Biochemist: What are we starting from?
The target, a death domain-containing protein from Folsomia candida: MFPTRDVAGRLIRDKKLTENLSGFATALSDDSWPEEVQVNENDKLNFIKEILQRWVTKNGMAATLSKLVELLLMAKLDGAAGIIQQGFGMYDKQLGPNPPFT
The starting binder, a 65-residue minibinder: MKKYSKEELEDLIDLAIYSLKDEGLTEEQADKLGDLIKEYYEKNGILESELKKIAKEIYNKYIKN

Computed backbone of the complex, before any changes:
């Protein structure tokens, strides 16, 4: 089961993500989001949780931590991707966040 | 002593850490702060209204260089 609460608690630490919630929401959904999503400071954790839960519900078994990191990197939320990698022990031998192409 | 569920406490701690976002905590500092807030809660309890104040005090006393 995807650890939605724990993931949200890590993501709220990233300043770029919390200041660009529309970018985060767009990265995880097919929906169009306004360029600026305004959420009160105290509501940001719940907003992140809701976006994650929608993504998990829609993607089922494909909603993995590795997929989340991929989506965050594609959205240029590198700090948030790093936080997830570090917080969940994703020291995968394969490659770092930006592997070189051959 | 007010008792929160595990999930409620973890959310409160995460918001407390978030309230210090302008201090520029590293991940290690944020983890340590979270652990210390949880330890404080287990010994003393915390009202939600006091959480940001307590988090700031712990940060200043034990984490800030």

Structural biologist: Every structure and outcome here is a computed prediction, untested in the laboratory. On the binder's first helix, Glu10, Asp11 and Asp14 form salt bridges with target Arg5, while Leu15 and Tyr18 rest against the neighbouring surface. On its second, Glu27 and Asp31 pair with target Arg10 and Arg13. Each round alters the template, meaning the best design so far.

Biochemist: What does the binder substitution Asp35Glu do?

Structural biologist: Asp35, on the second helix, has no stable contact with the target. The ranking hardly moves. Glutamate makes no contact either, and the template stays.

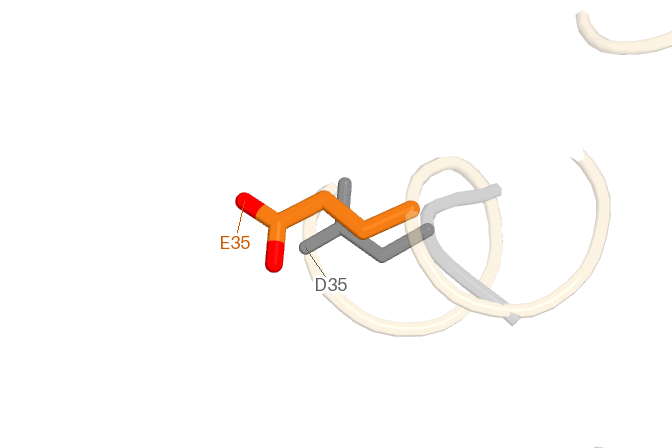
Asp35Glu, with no target residue near enough to draw; close-ups show old side chains in gray, new ones in orange and target residues in blue. Dashes in these pictures mark polar contacts in a single prediction; the text goes by what most predictions agree on, which may be fewer bonds.

Biochemist: And Tyr18Ala?

Structural biologist: Tyr18 lies against target Ile12, Thr18 and Glu41, and hydrogen-bonds to that glutamate. The variant ranks far worse, with no reliable placement on the target. A methyl group presumably cannot replace the ring's broad surface or its hydroxyl.

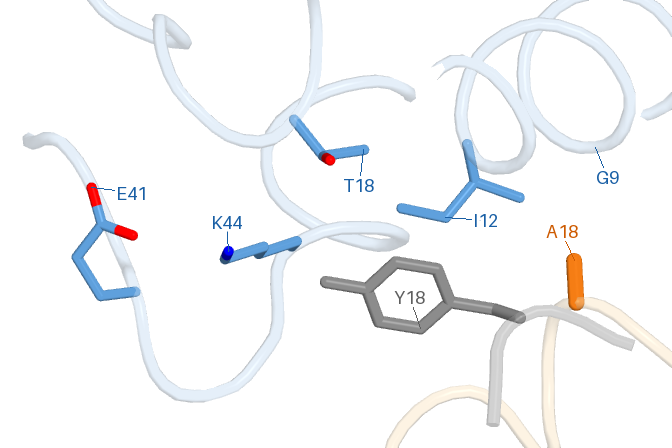
Tyr18Ala beside target Ile12, Thr18, Glu41 and Lys44.

Biochemist: What about Glu10Tyr?

Structural biologist: Glu10 pairs with target Arg5 but also sits near the like charge of target Asp6. The modelled interface improves, making this the template. Tyrosine leans on Arg5, and binder Leu15 gains contact with target Asn42. Relieving the repulsion probably outweighs losing the salt bridge.

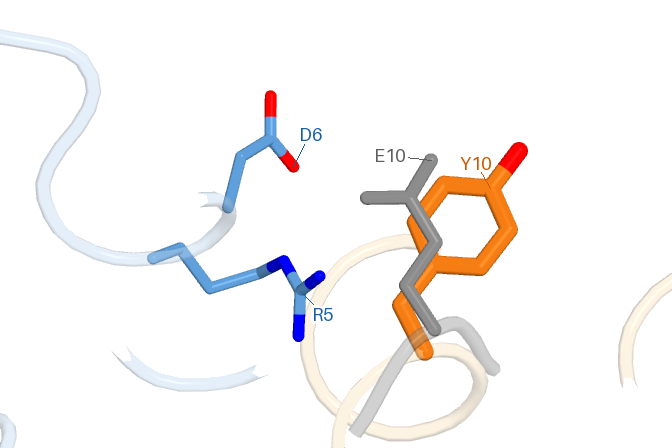
Glu10Tyr beside target Arg5 and Asp6.

Biochemist: How does Lys21Ala fare?

Structural biologist: Lys21, on the first helix, initially paired with target Glu41 but has no lasting partner in this template. The design ranks worse and is dropped. Alanine has no partner either, so the contacts leave this unexplained.

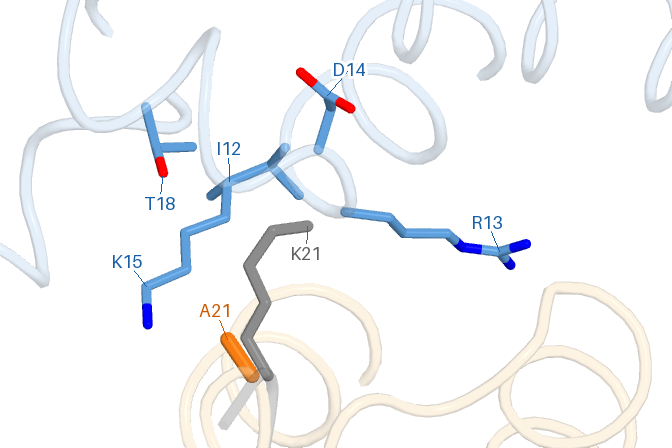
Lys21Ala near target Ile12, Arg13 and Lys15.

Biochemist: Glu27Lys together with Lys52Gln?

Structural biologist: Glu27 bridges target Arg10 and Arg13 and touches Ile83 and Gln86. Lys52, on the third helix, hydrogen-bonds to target Asn42. The modelled interface deteriorates sharply, leaving no dependable pose. A lysine facing two arginines would plausibly be repelled, though either substitution could contribute.

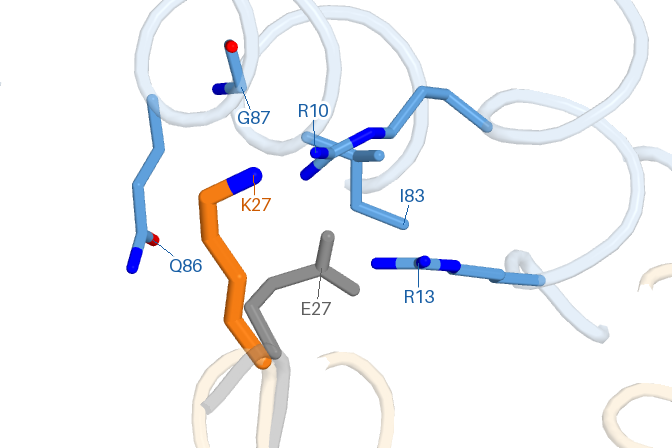
Glu27Lys overlaid on the earlier pose, near target Arg10, Arg13, Ile83 and Gln86.

Biochemist: And Lys21Asp with Glu27Ile?

Structural biologist: Lys21 has no regular partner, while Glu27 holds those two arginines. This pair ranks far worse, and its position on the target is uncertain. Isoleucine cannot form salt bridges, a likely cost, but the aspartate's share is unknown.

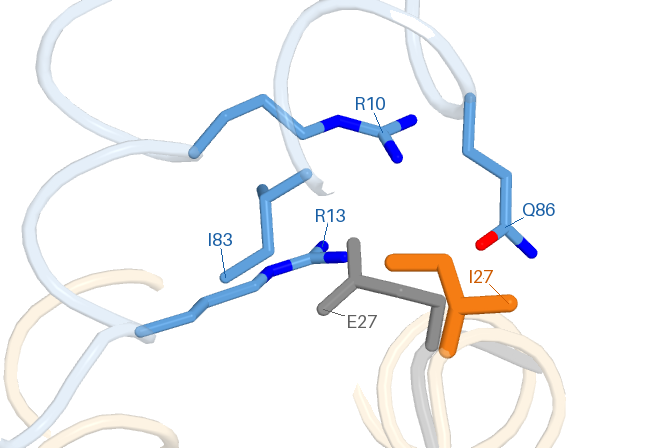
Glu27Ile overlaid on the earlier pose, near target Arg10, Arg13, Ile83 and Gln86.

Biochemist: What happens with Tyr10Ala and Asp14Gln?

Structural biologist: Both binder residues meet target Arg5, Tyr10 through packing and Asp14 through a salt bridge. Asp14 also covers target Gly9. The ranking falls a long way. Alanine only grazes Arg5, glutamine retains just Gly9, and binder Leu15 loses target Asn42. Loosening two holds on one arginine may be the cause.

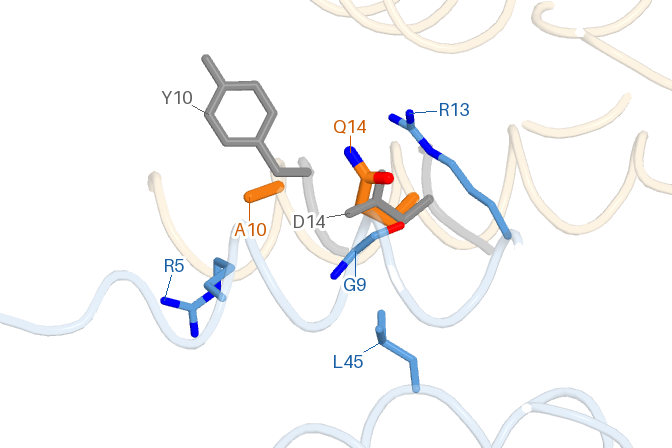
Asp14Gln and Tyr10Ala near target Arg5, Gly9 and Arg13.

Biochemist: Tyr18Lys with Ala30Glu?

Structural biologist: Tyr18 has its earlier contacts plus a hydrogen bond to target Lys44, and Ala30, on the second helix, nestles against target Arg13. The result ranks far worse, without a trustworthy pose. Losing the ring could suffice, as with alanine, so Glu30 cannot be judged separately.

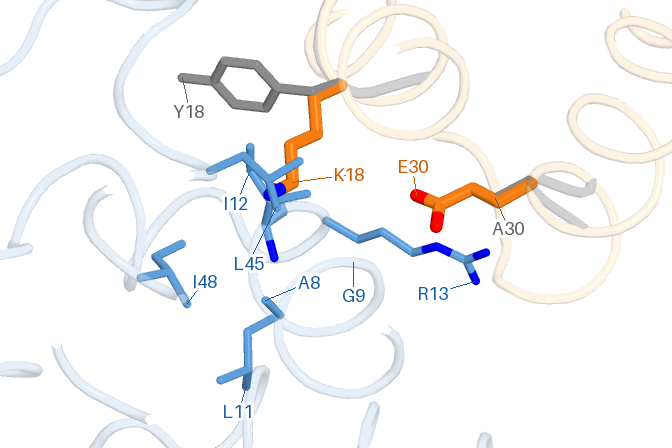
Tyr18Lys and Ala30Glu overlaid on the earlier pose, near target Ile12, Arg13 and Leu45.

Biochemist: What does Asp35Glu do on this template?

Structural biologist: Asp35 still has no partner on the target. The design ranks about level, and glutamate finds none either, so the template stands.

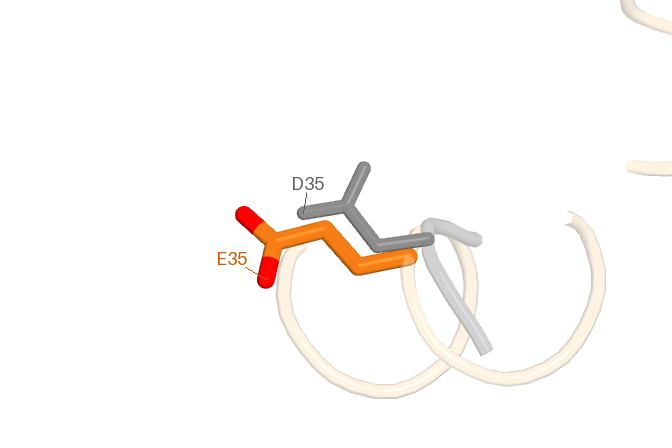
Asp35Glu, with no target residue within drawing range.

Biochemist: And Tyr10Leu with Lys21Gln?

Structural biologist: Tyr10 rests on target Arg5, and Lys21 has no consistent contact. This combination ranks better and becomes the template. Leucine keeps the Arg5 contact, while glutamine settles against target Lys15. Leucine may suit arginine's hydrocarbon stem, and a neutral amide may sit more easily beside a lysine, but neither earns the credit alone.

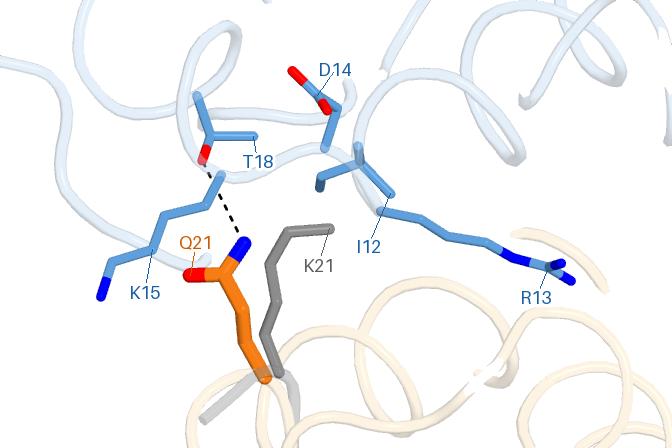
Lys21Gln near target Ile12, Arg13 and Lys15.

Biochemist: Asp35Glu with Lys56Arg?

Structural biologist: Neither Asp35 nor Lys56, on the third helix, engages the target. The modelled interface is essentially unchanged. Both replacements keep their charge and remain unengaged, and neither is kept.

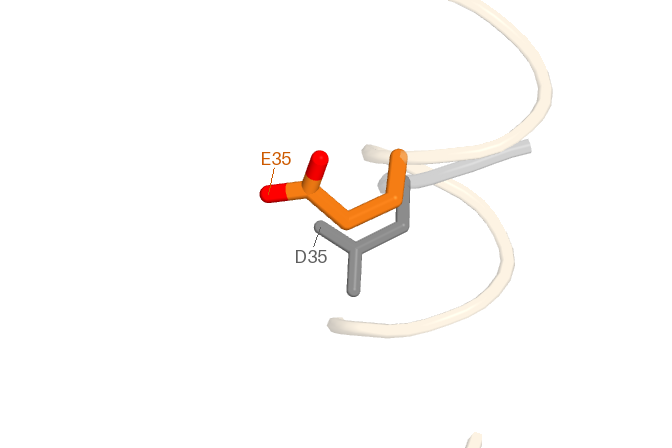
Asp35Glu, with no target residue close enough to show.

Biochemist: What about Leu10Phe and Lys52Phe?

Structural biologist: Leu10 touches target Arg5, and Lys52 hydrogen-bonds to target Asn42. The modelled interface deteriorates badly, and no convincing pose emerges. Position 10 accepted a tyrosine ring, so suspicion leans toward Phe52, which cannot make that hydrogen bond, though its effect is not isolated.

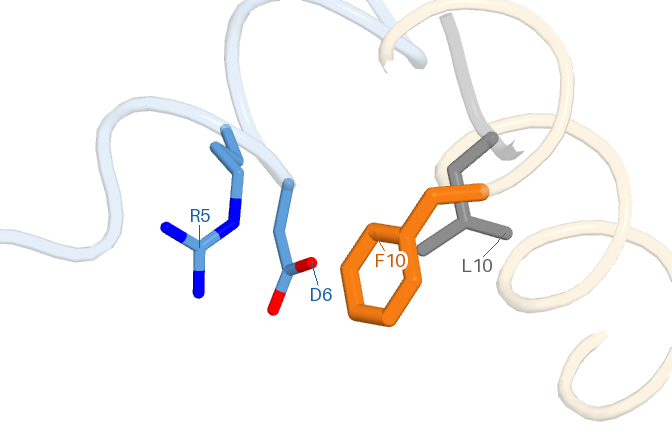
Leu10Phe beside target Arg5 and Asp6.

Biochemist: Asp35Glu, Leu47Lys and Lys56Arg together?

Structural biologist: None of the three, including Leu47 in a loop, holds on to the target. The variant ranks much the same. Its new side chains gain no contacts, and the template remains.

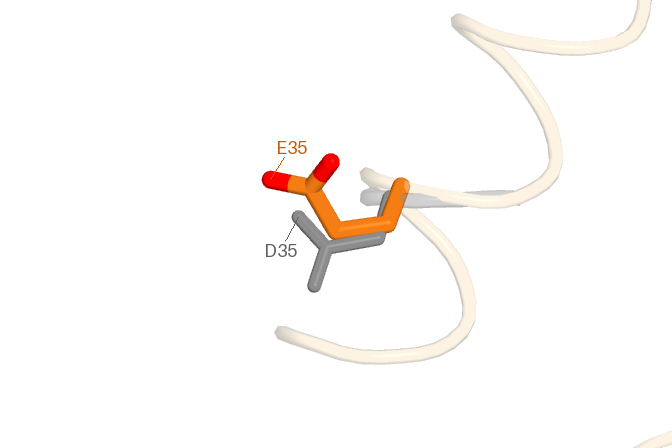
Asp35Glu, shown without target residues because none lies nearby.

Biochemist: And Leu10Glu with Leu20Ala?

Structural biologist: Leu10 lies on target Arg5, while Leu20, also on the first helix, has no steady partner there. This ranks far worse, with no reliable pose. Glutamate may again repel target Asp6, but the starting design docked with it, so trimming Leu20 might also disturb the binder's own packing.

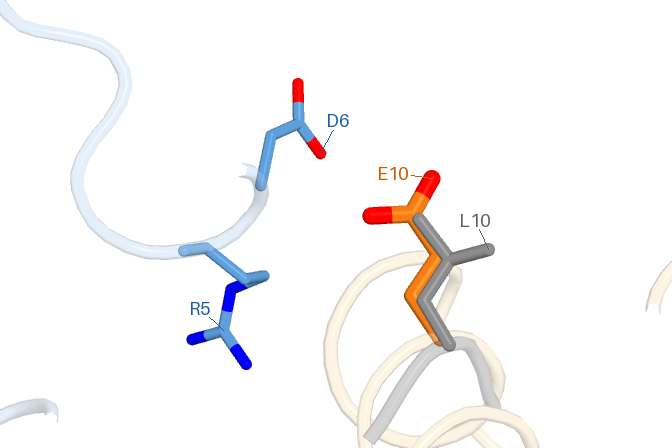
Leu10Glu beside target Arg5 and Asp6.

Biochemist: How about Leu10Glu, Ile17Val and Glu27Asp?

Structural biologist: Leu10 meets target Arg5, and Ile17, on the first helix, brushes target Arg13. Glu27 now pairs with Arg13 and touches target Ile83. The modelled interface deteriorates greatly. Glu10 retains Arg5 but sits near Asp6, Val17 loses contact, and Asp27 only skims Arg13, Ile83 and Gln86. Binder Tyr18 also loses target Lys44. Repulsion and shortened reach probably combine.

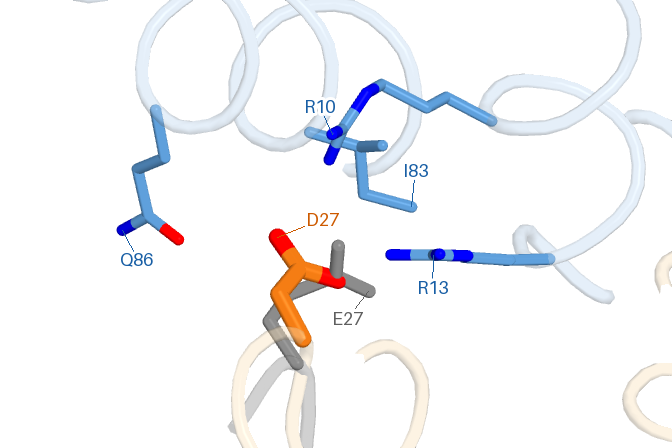
Glu27Asp near target Arg10, Arg13, Ile83 and Gln86.

Biochemist: Lys3Asn, Glu39Lys and Lys43Glu?

Structural biologist: Lys3 is in a loop and the others are on the second helix, all without stable target contacts. The ranking holds roughly steady. The replacements make none either, so the charge changes seem unimportant, and they are left behind.

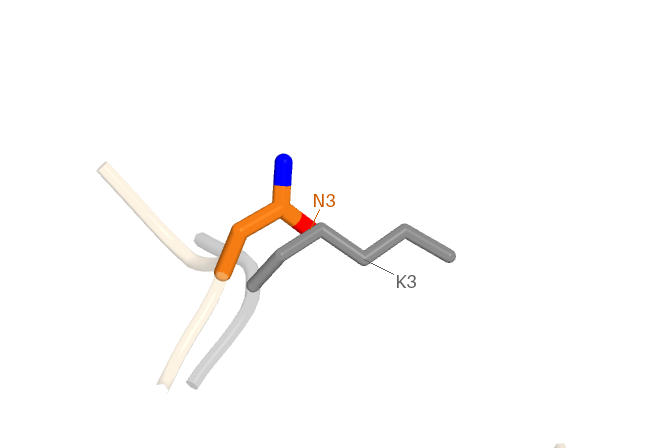
Lys3Asn, with no target residue near enough to draw.

Biochemist: Lys56Arg by itself?

Structural biologist: Lys56 has no partner on the target. There is no real change in rank. Arginine likewise finds none, and the template stays.

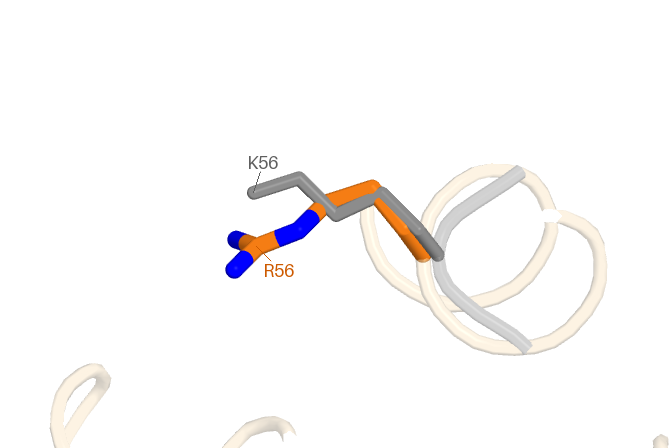
Lys56Arg, with no target residue within drawing range.

Biochemist: And Asp35Glu, Leu51Phe and Lys56Arg?

Structural biologist: Leu51, on the third helix, lacks lasting target contacts, as do the other two. The design ranks better, and all three substitutions are carried forward. None gains a contact, and binder Tyr18 loses target Lys44, so the contacts do not explain it. The other two together changed nothing on this template, which points to Phe51, perhaps through packing within the binder.

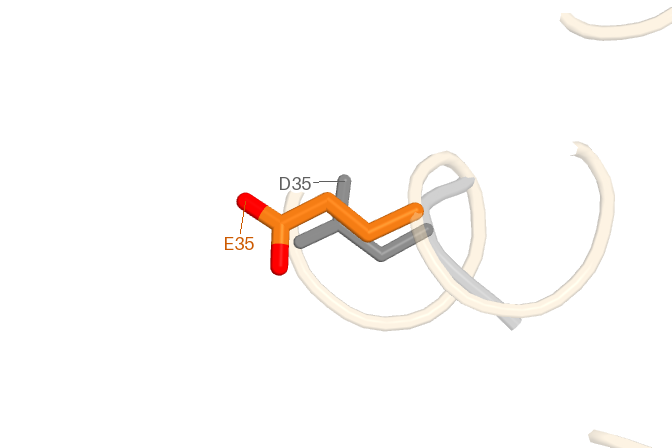
Asp35Glu, with no target residue close enough to show.

Biochemist: Which design comes out best overall?

Structural biologist: That last one, which ranks far better than the start and has a confidently predicted interface. It carries Glu10Leu, Lys21Gln, Asp35Glu, Leu51Phe and Lys56Arg.
Its sequence: MKKYSKEELLDLIDLAIYSLQDEGLTEEQADKLGELIKEYYEKNGILESEFKKIAREIYNKYIKN

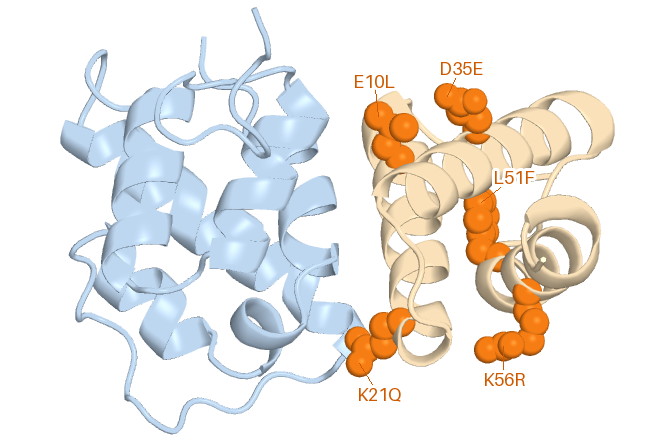
The final complex, with the target pale blue, the binder pale orange and side chains that differ from the start as orange spheres.

Biochemist: So what does this target want from a binder?

Structural biologist: The predictions favor acidic side chains facing its basic ones. Binder Asp11 and Asp14 pair with target Arg5, with Asp11 also reaching Lys49. Binder Glu27 pairs with target Arg13, and Asp31 with both Arg10 and Arg13. Position 10 prefers an uncharged, sizeable residue such as leucine, joining binder Glu7 against Arg5.

They also favor Tyr18 over target Ile12, Thr18 and Glu41, Leu15 against target Asn42 and Leu45, Ala30 against target Arg13, and Lys52 hydrogen-bonded to Asn42. Phe51 appears to help indirectly, and glutamine suits position 21 alongside Leu10.

What they disfavor is an acid at binder position 10, near target Asp6, alanine at 21, and loss of the ring at 18. Replacing Asp14, Glu27 or Lys52 looks risky too, although those were only changed alongside other residues.